This page follows a nanobody against a YcfA family protein from bacteria.

Target sequence: MSPRLPNITAKEAASAFAKAGFKLVGQRGSHARMKNAEGVQIVIPMHTGDIKRPLLKAAIKQAGLTETEFRKLL

Starting nanobody, the first lead: EVQLQASGGGLVQAGGSLRLSCAASGSDFLILAWAWYRQSPGKERELVAKSQFGSTYYADSVKGRFTISNDAAKNTVDLQMNSLKPEDTAVYYCNAELWEIRDGRILDANVWGQGTQVTVSS

A model of the two together, with the target as the first chain:
Amino acid sequence: MSPRLPNITAKEAASAFAKAGFKLVGQRGSHARMKNAEGVQIVIPMHTGDIKRPLLKAAIKQAGLTETEFRKLL
Amino acid sequence: EVQLQASGGGLVQAGGSLRLSCAASGSDFLILAWAWYRQSPGKERELVAKSQFGSTYYADSVKGRFTISNDAAKNTVDLQMNSLKPEDTAVYYCNAELWEIRDGRILDANVWGQGTQVTVSS
């Protein structure tokens, strides 16, 4: 199976991060902010359409997840 | 469950001002957009002002007189109403489009506050 991430929306990404223990904590402009119990924060762009892949990969890394771990939460 | 509480209505003379406020409460939610609607007797509810992602919209009838503003940290929205006219008499409702987390999933929700009466006398 290809390890590549699918194209997903901001809502789909936020749902996966919520399953990883992140909570919604705020919004700055068009970006949602989520934070886990350890204080790690991530930022999810909420523009229309799918999240650009480099931005999604950065959020996954910031969350402390591998892309494989993230895909399992989708 | 997210709830909205509106306040600030009342009776004012034409030319006067009022400030409406609305606060959201609950857990695990994020407000995406705020709006104020109003409804006069015998008429359909109409959008008065909306704030989303730093952009604002106003109905033509209130442009230049009303200002919507929000405080993301407090999860509140205000509507400053200046130069009020008898035609602004209505029940005003706050509305929020939001995400909430339920069972590890993000759900869309559209939530309404209780109406608050604004009466403008001549």

No binder described here was made or tested; the structures are computed, and so are the effects on binding. Residues are numbered sequentially along each chain shown, not by an antibody numbering scheme.

The first mutant, Leu30Thr + Asp108Trp, ranked lower than the starting design, which remained the current lead. In the lead, the binder's Leu30 in CDR1 lay against target residues Leu24, Gly26, Gln27 and Ala32, while Asp108 in CDR3 formed a salt bridge with the target's Lys11. The mutant's interface was not predicted reliably, so its contacts can't be read. One likely factor is that tryptophan has no charge to offer Lys11, but the two changes were not separated.

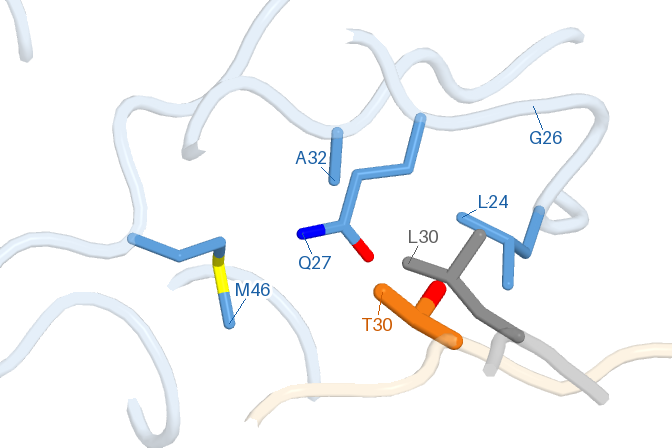
Close-up of Leu30Thr with target residues Leu24, Gly26, Gln27, Ala32 and Met46; the old side chain is gray, the new one orange and the target blue. Throughout, dashed lines are the polar contacts of just the one model drawn; the text goes by what most predictions agree on, which may be fewer bonds.

Ile106Val, a single change in CDR3, outperformed the lead in silico and was carried forward. Ile106 had touched the target's Lys11, Ala14, Ser15 and Leu24, and its backbone hydrogen-bonded to Ser15. Val106 kept all of this except the contact with Leu24. The contact list therefore shows a small loss and doesn't explain the gain; the slightly smaller side chain may simply have fitted better.

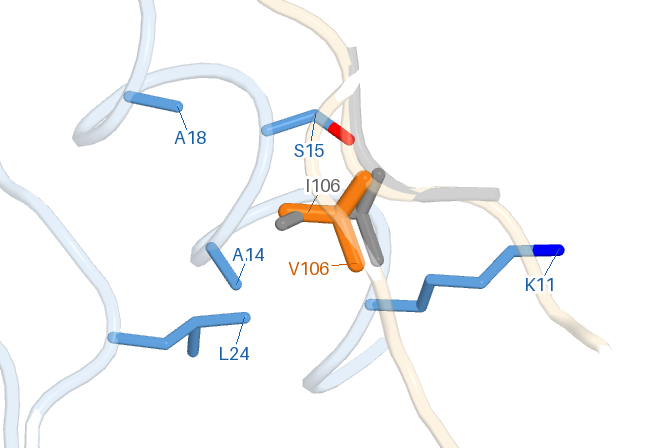
Close-up of Ile106Val beside target residues Lys11, Ala14, Ser15, Ala18 and Leu24.

Gly104Arg + Leu107Val, also in CDR3, was predicted to be helpful and became the current lead. Position 104 sat at the edge of the target's Ser15, Ala18 and Lys19, with only marginal contact both before and after. Position 107 had no steady contact in either design. Elsewhere, the binder's Ile101 gained contact with Lys23, and Phe53 lost its contact with Gln27. These shifts don't account for the improvement, especially as arginine brought a positive charge near Lys19.

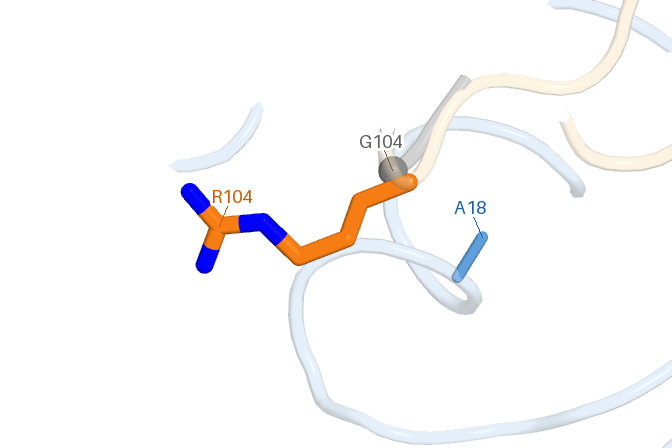
Close-up of Gly104Arg near the target's Ala18.

Asp28Glu + Asp108Gln was predicted to weaken binding by a large margin, so the lead stayed as it was. In CDR1, Glu28 kept the salt bridge that Asp28 had made with the target's Lys23 and even added packing against it. In CDR3, Gln108 lost the salt bridge to Lys11 and was left with only slight contact. Losing that negative charge is the likelier cause, though the pair doesn't prove it.

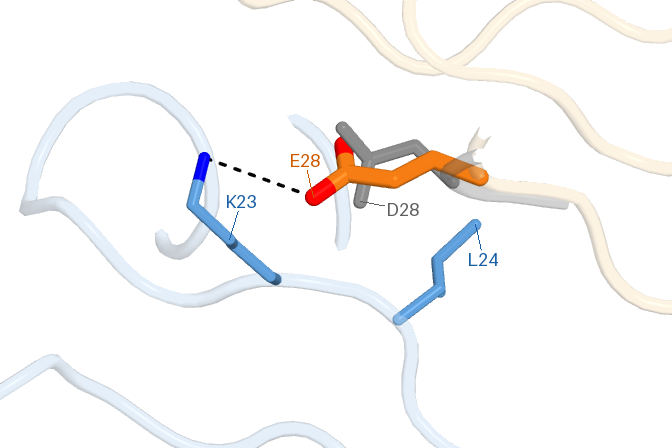
Close-up of Asp28Glu with target residues Lys23 and Leu24.

Phe29Ile + Arg104Asp was predicted to be harmless, ranking about level with the lead, and was not carried forward. Residue 29 in CDR1 made only marginal contact with the target's Leu24 either way. Asp104 settled against Lys19, where opposite charges should be compatible. Asp28 also gained packing on Lys23 and Phe53 regained Gln27, but Val106 lost its packing on Ser15. The gains and losses may have offset one another.

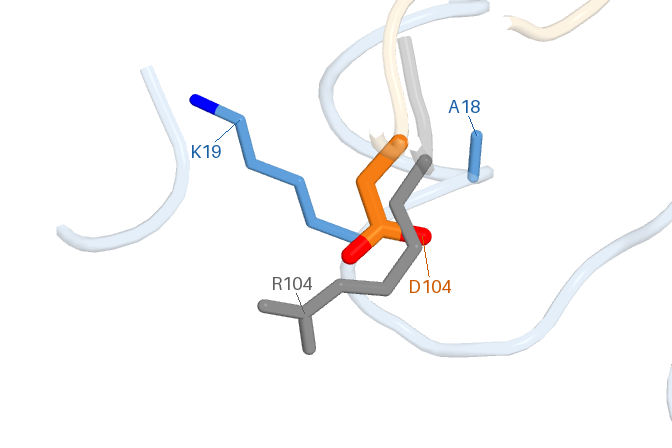
Close-up of Arg104Asp with target residues Ala18 and Lys19.

Leu30Ala + Arg105Asn ranked far higher and became the current lead. Leu30 had covered the target's Leu24, Gly26, Gln27, Ala32 and Met46; the smaller Ala30 kept only Gly26 and Ala32. In CDR3, Arg105 had placed a positive charge close to Lys19, whereas Asn105 packed against Ser15 and hydrogen-bonded to Lys19. Asp28 gained packing on Lys23, and two new hydrogen bonds reached Gln27, one from the backbone of Ile31 and one from Asn75 in the framework. Relief of the like-charge clash probably helped, but the share due to each change is unknown.

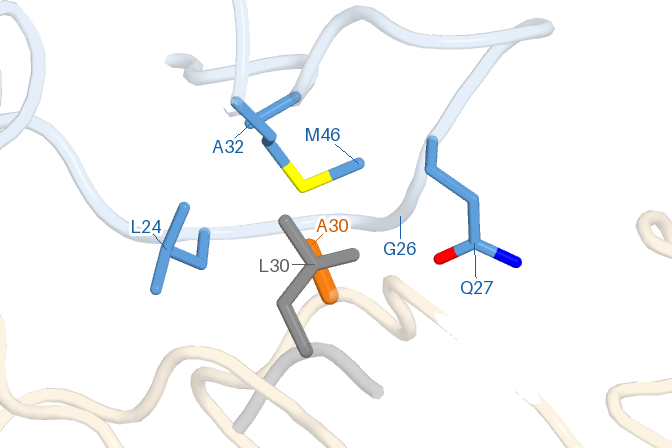
Close-up of Leu30Ala with target residues Leu24, Gly26, Gln27, Ala32 and Met46.

Ile101Leu + Val106Ser underperformed badly in silico, and the lead was kept. Ile101 had rested on the target's Ala18, Lys23 and Leu24, and Val106 on Lys11, Ala14, Ser15 and Leu24, with its backbone hydrogen bond to Ser15. The model gave no dependable placement for the mutant. Serine is smaller and more polar than valine, so it probably suited the greasy contacts with Ala14 and Leu24 poorly; the effect of leucine can't be separated.

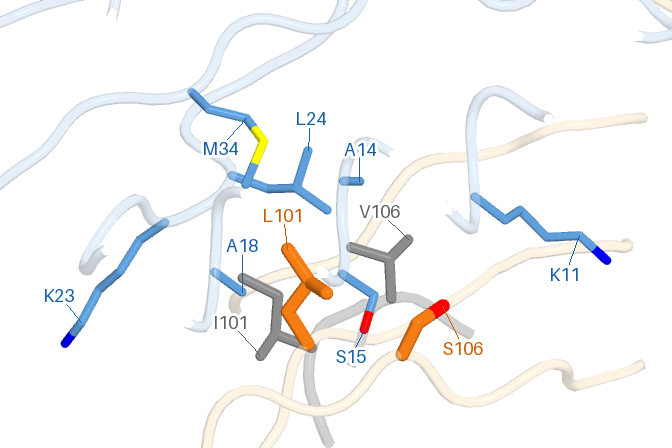
Close-up of Ile101Leu and Val106Ser with target residues Lys11, Ala14, Ser15, Ala18, Lys23, Leu24 and Met34.

With Asp28Val + Asn105Glu, predicted affinity decreased sharply, and the lead was unchanged. Val28 lost contact with the target's Lys23. Glu105 formed a salt bridge with Lys19 in place of Asn105's hydrogen bond and its packing on Ser15. Phe29 gained Ala14 and Met34, but Ala30 lost Ala32, Leu32 lost Met46 and Asn75 lost its hydrogen bond to Gln27. The new salt bridge evidently didn't make up for the rest, and valine's lack of charge opposite Lys23 may be part of the reason.

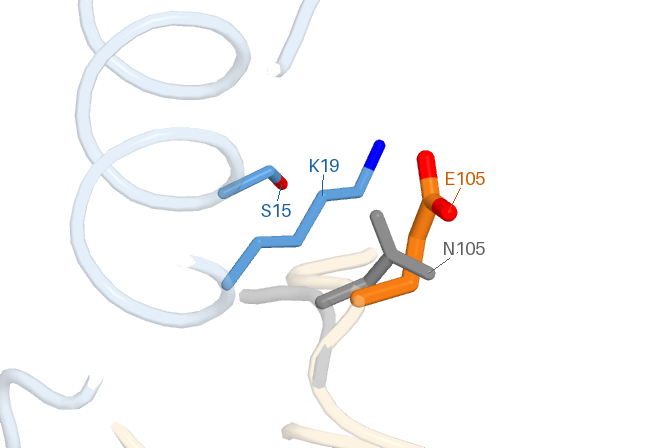
Close-up of Asn105Glu with target residues Ser15 and Lys19.

Ile31Arg, tested alone in CDR1, was predicted to be very harmful and was dropped. Arg31 kept the backbone hydrogen bond to the target's Gln27 but lost the side-chain packing on it. Ala30 exchanged Ala32 for Met46, and Asn75 lost its hydrogen bond to Gln27. A long, charged side chain appears to be a poor replacement for compact, greasy isoleucine here.

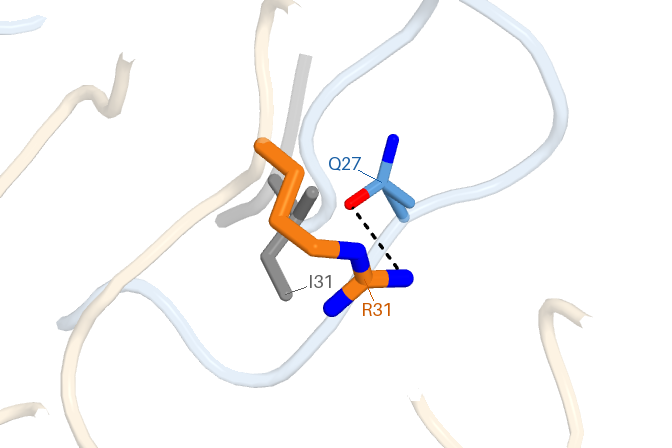
Close-up of Ile31Arg with the target's Gln27.

Leu32Phe + Asn105Thr came out roughly equal to the lead, which was retained. Phe32 in CDR1 still packed against the target's Met46, as Leu32 had. Thr105 lost the hydrogen bond to Lys19 and kept only slight contact with Ser15, while the backbone of Ala72 gained a hydrogen bond to Gln27. Phenylalanine is also greasy, which may be why Met46 accepted it.

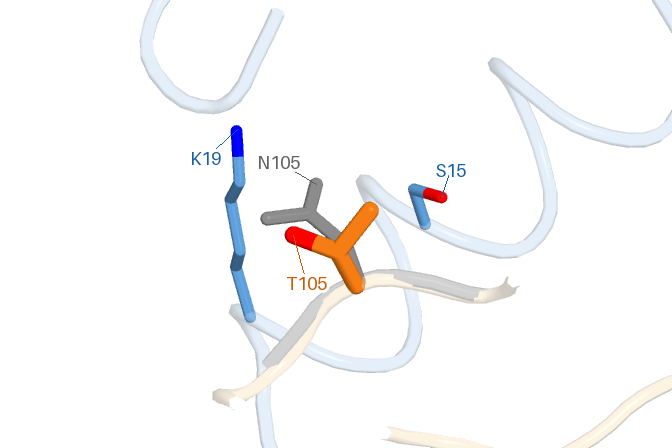
Close-up of Asn105Thr with target residues Ser15 and Lys19.

Phe53His + Val106Gln ranked far lower, so the lead stood. Phe53 in CDR2 had packed against the target's Ser30 and Met46, and Val106 had filled its usual place by Lys11, Ala14, Ser15 and Leu24. No trustworthy interface was predicted for the mutant. Both changes put a more polar side chain where a greasy one had been, a plausible cause, but neither can be blamed alone.

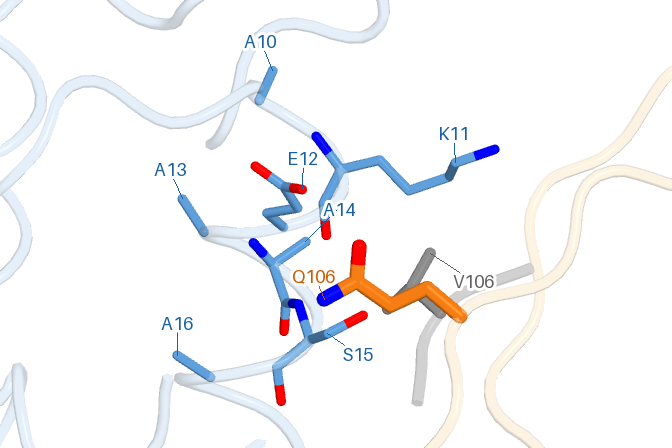
Close-up of Val106Gln, laid onto the earlier design's pose, with target residues Lys11, Ala14 and Ser15 among those drawn.

Phe53Trp, made alone, was predicted to be neutral, and the lead kept its phenylalanine. Trp53 packed against the same target residues, Ser30 and Met46. Both side chains are large and aromatic, which probably explains why the swap mattered so little.

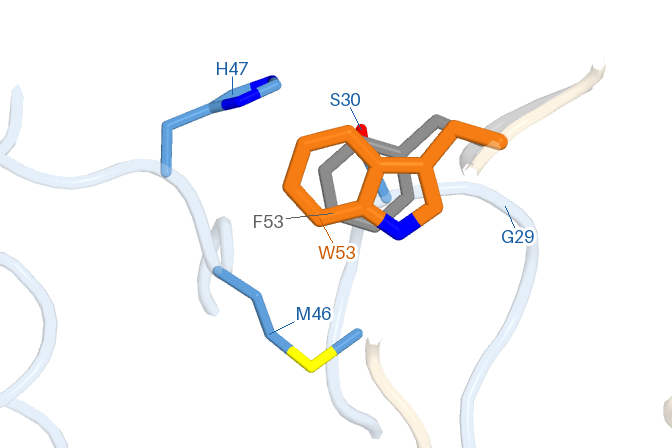
Close-up of Phe53Trp with target residues Gly29, Ser30, Met46 and His47.

Phe29Met + Val106Phe was predicted to weaken binding severely and was not adopted. Phe29 had made only marginal contact with the target's Leu24, Val25 and Gly26, whereas Val106 was well packed. The mutant's pose could not be relied on. Phenylalanine is much bulkier than valine and may not have fitted at 106, although the methionine change came with it.

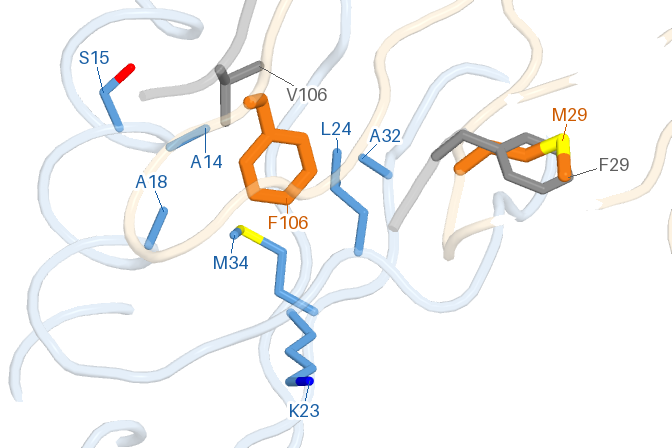
Close-up of Val106Phe and Phe29Met, laid onto the earlier design's pose, with target residues Ala14, Ser15, Leu24 and Ala32 among those drawn.

Ile31Pro + Leu32Asp fell far below the lead, which did not change. Ile31 had packed on the target's Gln27 and held it with a backbone hydrogen bond, while Leu32 had packed on Met46. The mutant's contacts were too uncertain to read. Aspartate puts a charge where leucine had met greasy Met46, a likely problem, but proline's contribution is unresolved.

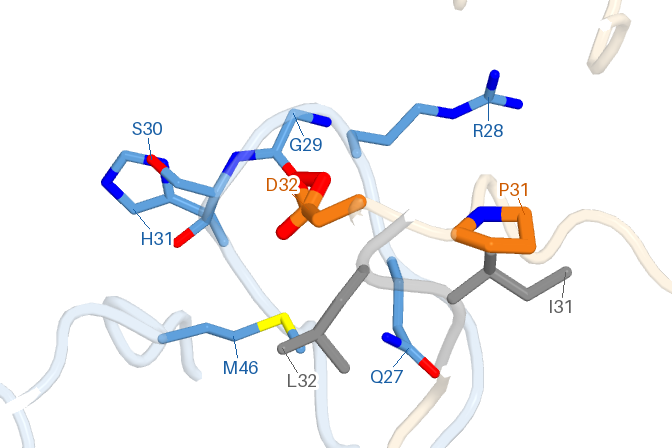
Close-up of Leu32Asp and Ile31Pro with target residues Gln27, Arg28, Gly29, Ser30, His31 and Met46.

Asp28Glu + Trp99Ile was predicted to be strongly harmful, and the lead remained in place. Asp28 had packed on the target's Lys23. Trp99 in CDR3 had the broadest contact in the interface, covering Ala10, Lys11, Ala14, Leu24, Ala32, Ile44 and Met46. The mutant had no reliable pose. Isoleucine is much smaller than tryptophan and probably could not cover the same surface.

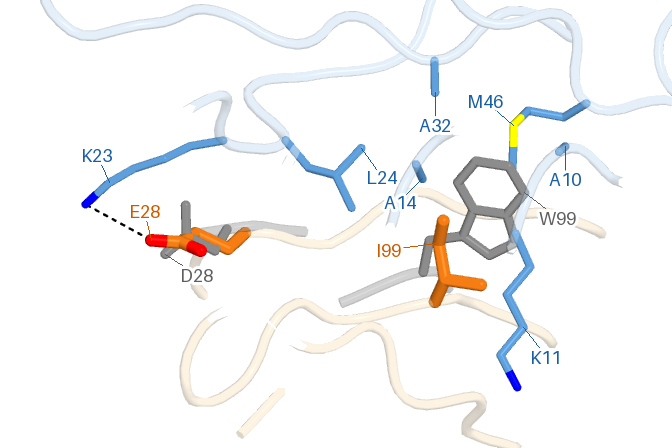
Close-up of Trp99Ile and Asp28Glu with target residues Ala10, Lys11, Ala14, Lys23, Leu24, Ala32 and Met46.

Ile31Phe + Arg104Lys ranked lower than the lead and was set aside. Phe31 kept both the packing on the target's Gln27 and the backbone hydrogen bond to it. Lys104 kept the positive charge but had only slight contact with Ser15, Ala18 and Lys19, where Arg104 had packed on Lys19. Asn75 also lost its hydrogen bond to Gln27. These lost contacts fit the lower rank, but don't show which change caused it.

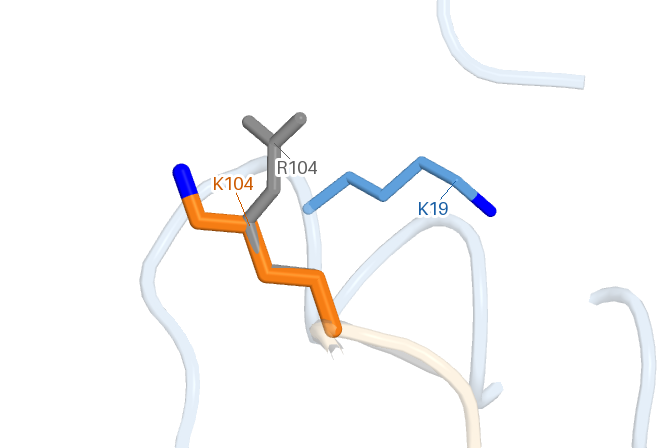
Close-up of Arg104Lys with the target's Lys19.

The best design overall was therefore the lead set by Leu30Ala + Arg105Asn, which also carried Gly104Arg, Ile106Val and Leu107Val. It ranked far higher than the starting nanobody, with a confidently predicted interface.

Final nanobody: EVQLQASGGGLVQAGGSLRLSCAASGSDFAILAWAWYRQSPGKERELVAKSQFGSTYYADSVKGRFTISNDAAKNTVDLQMNSLKPEDTAVYYCNAELWEIRDRNVVDANVWGQGTQVTVSS

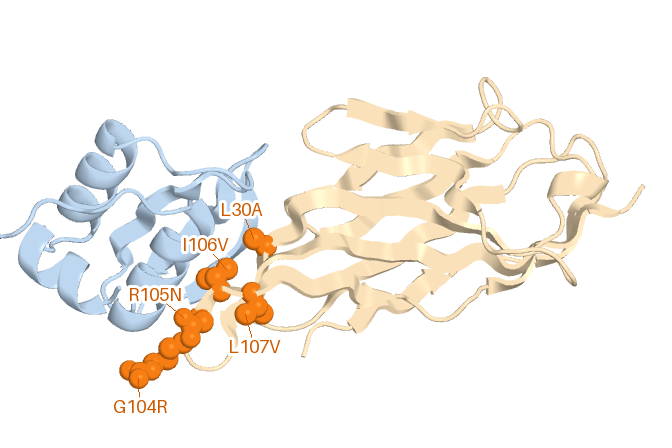
The whole final complex, with the target pale blue, the binder pale orange and the side chains that differ from the start shown as orange spheres.

For this target, the predictions favor a greasy CDR3 core flanked by well-placed polar and charged groups. Trp99 spans the patch from Ala10 to Met46, and Ile101 covers Ala18, Lys23 and Leu24; replacements at both failed, though only in pairs. At 106, valine beat isoleucine in a clean comparison, while serine, glutamine and phenylalanine all appeared in failed pairs, so a compact, greasy side chain looks safest.

Around the target's lysines, keep Asp108 for Lys11 and Asp28 near Lys23, with the caution that changes at both were tested only in pairs. Opposite Lys19, asparagine at 105 is a sound choice and threonine was tolerated in a pair; avoid assuming that a new salt bridge there will help. Position 104 is less clear, since arginine and aspartate ranked about level in paired tests.

In CDR1, small Ala30 belongs to the best design, although its own effect was not isolated. Keep isoleucine at 31, where arginine alone was predicted to be very harmful. Position 32 should stay greasy to meet Met46, and 53 should stay large and aromatic, with phenylalanine and tryptophan nearly interchangeable.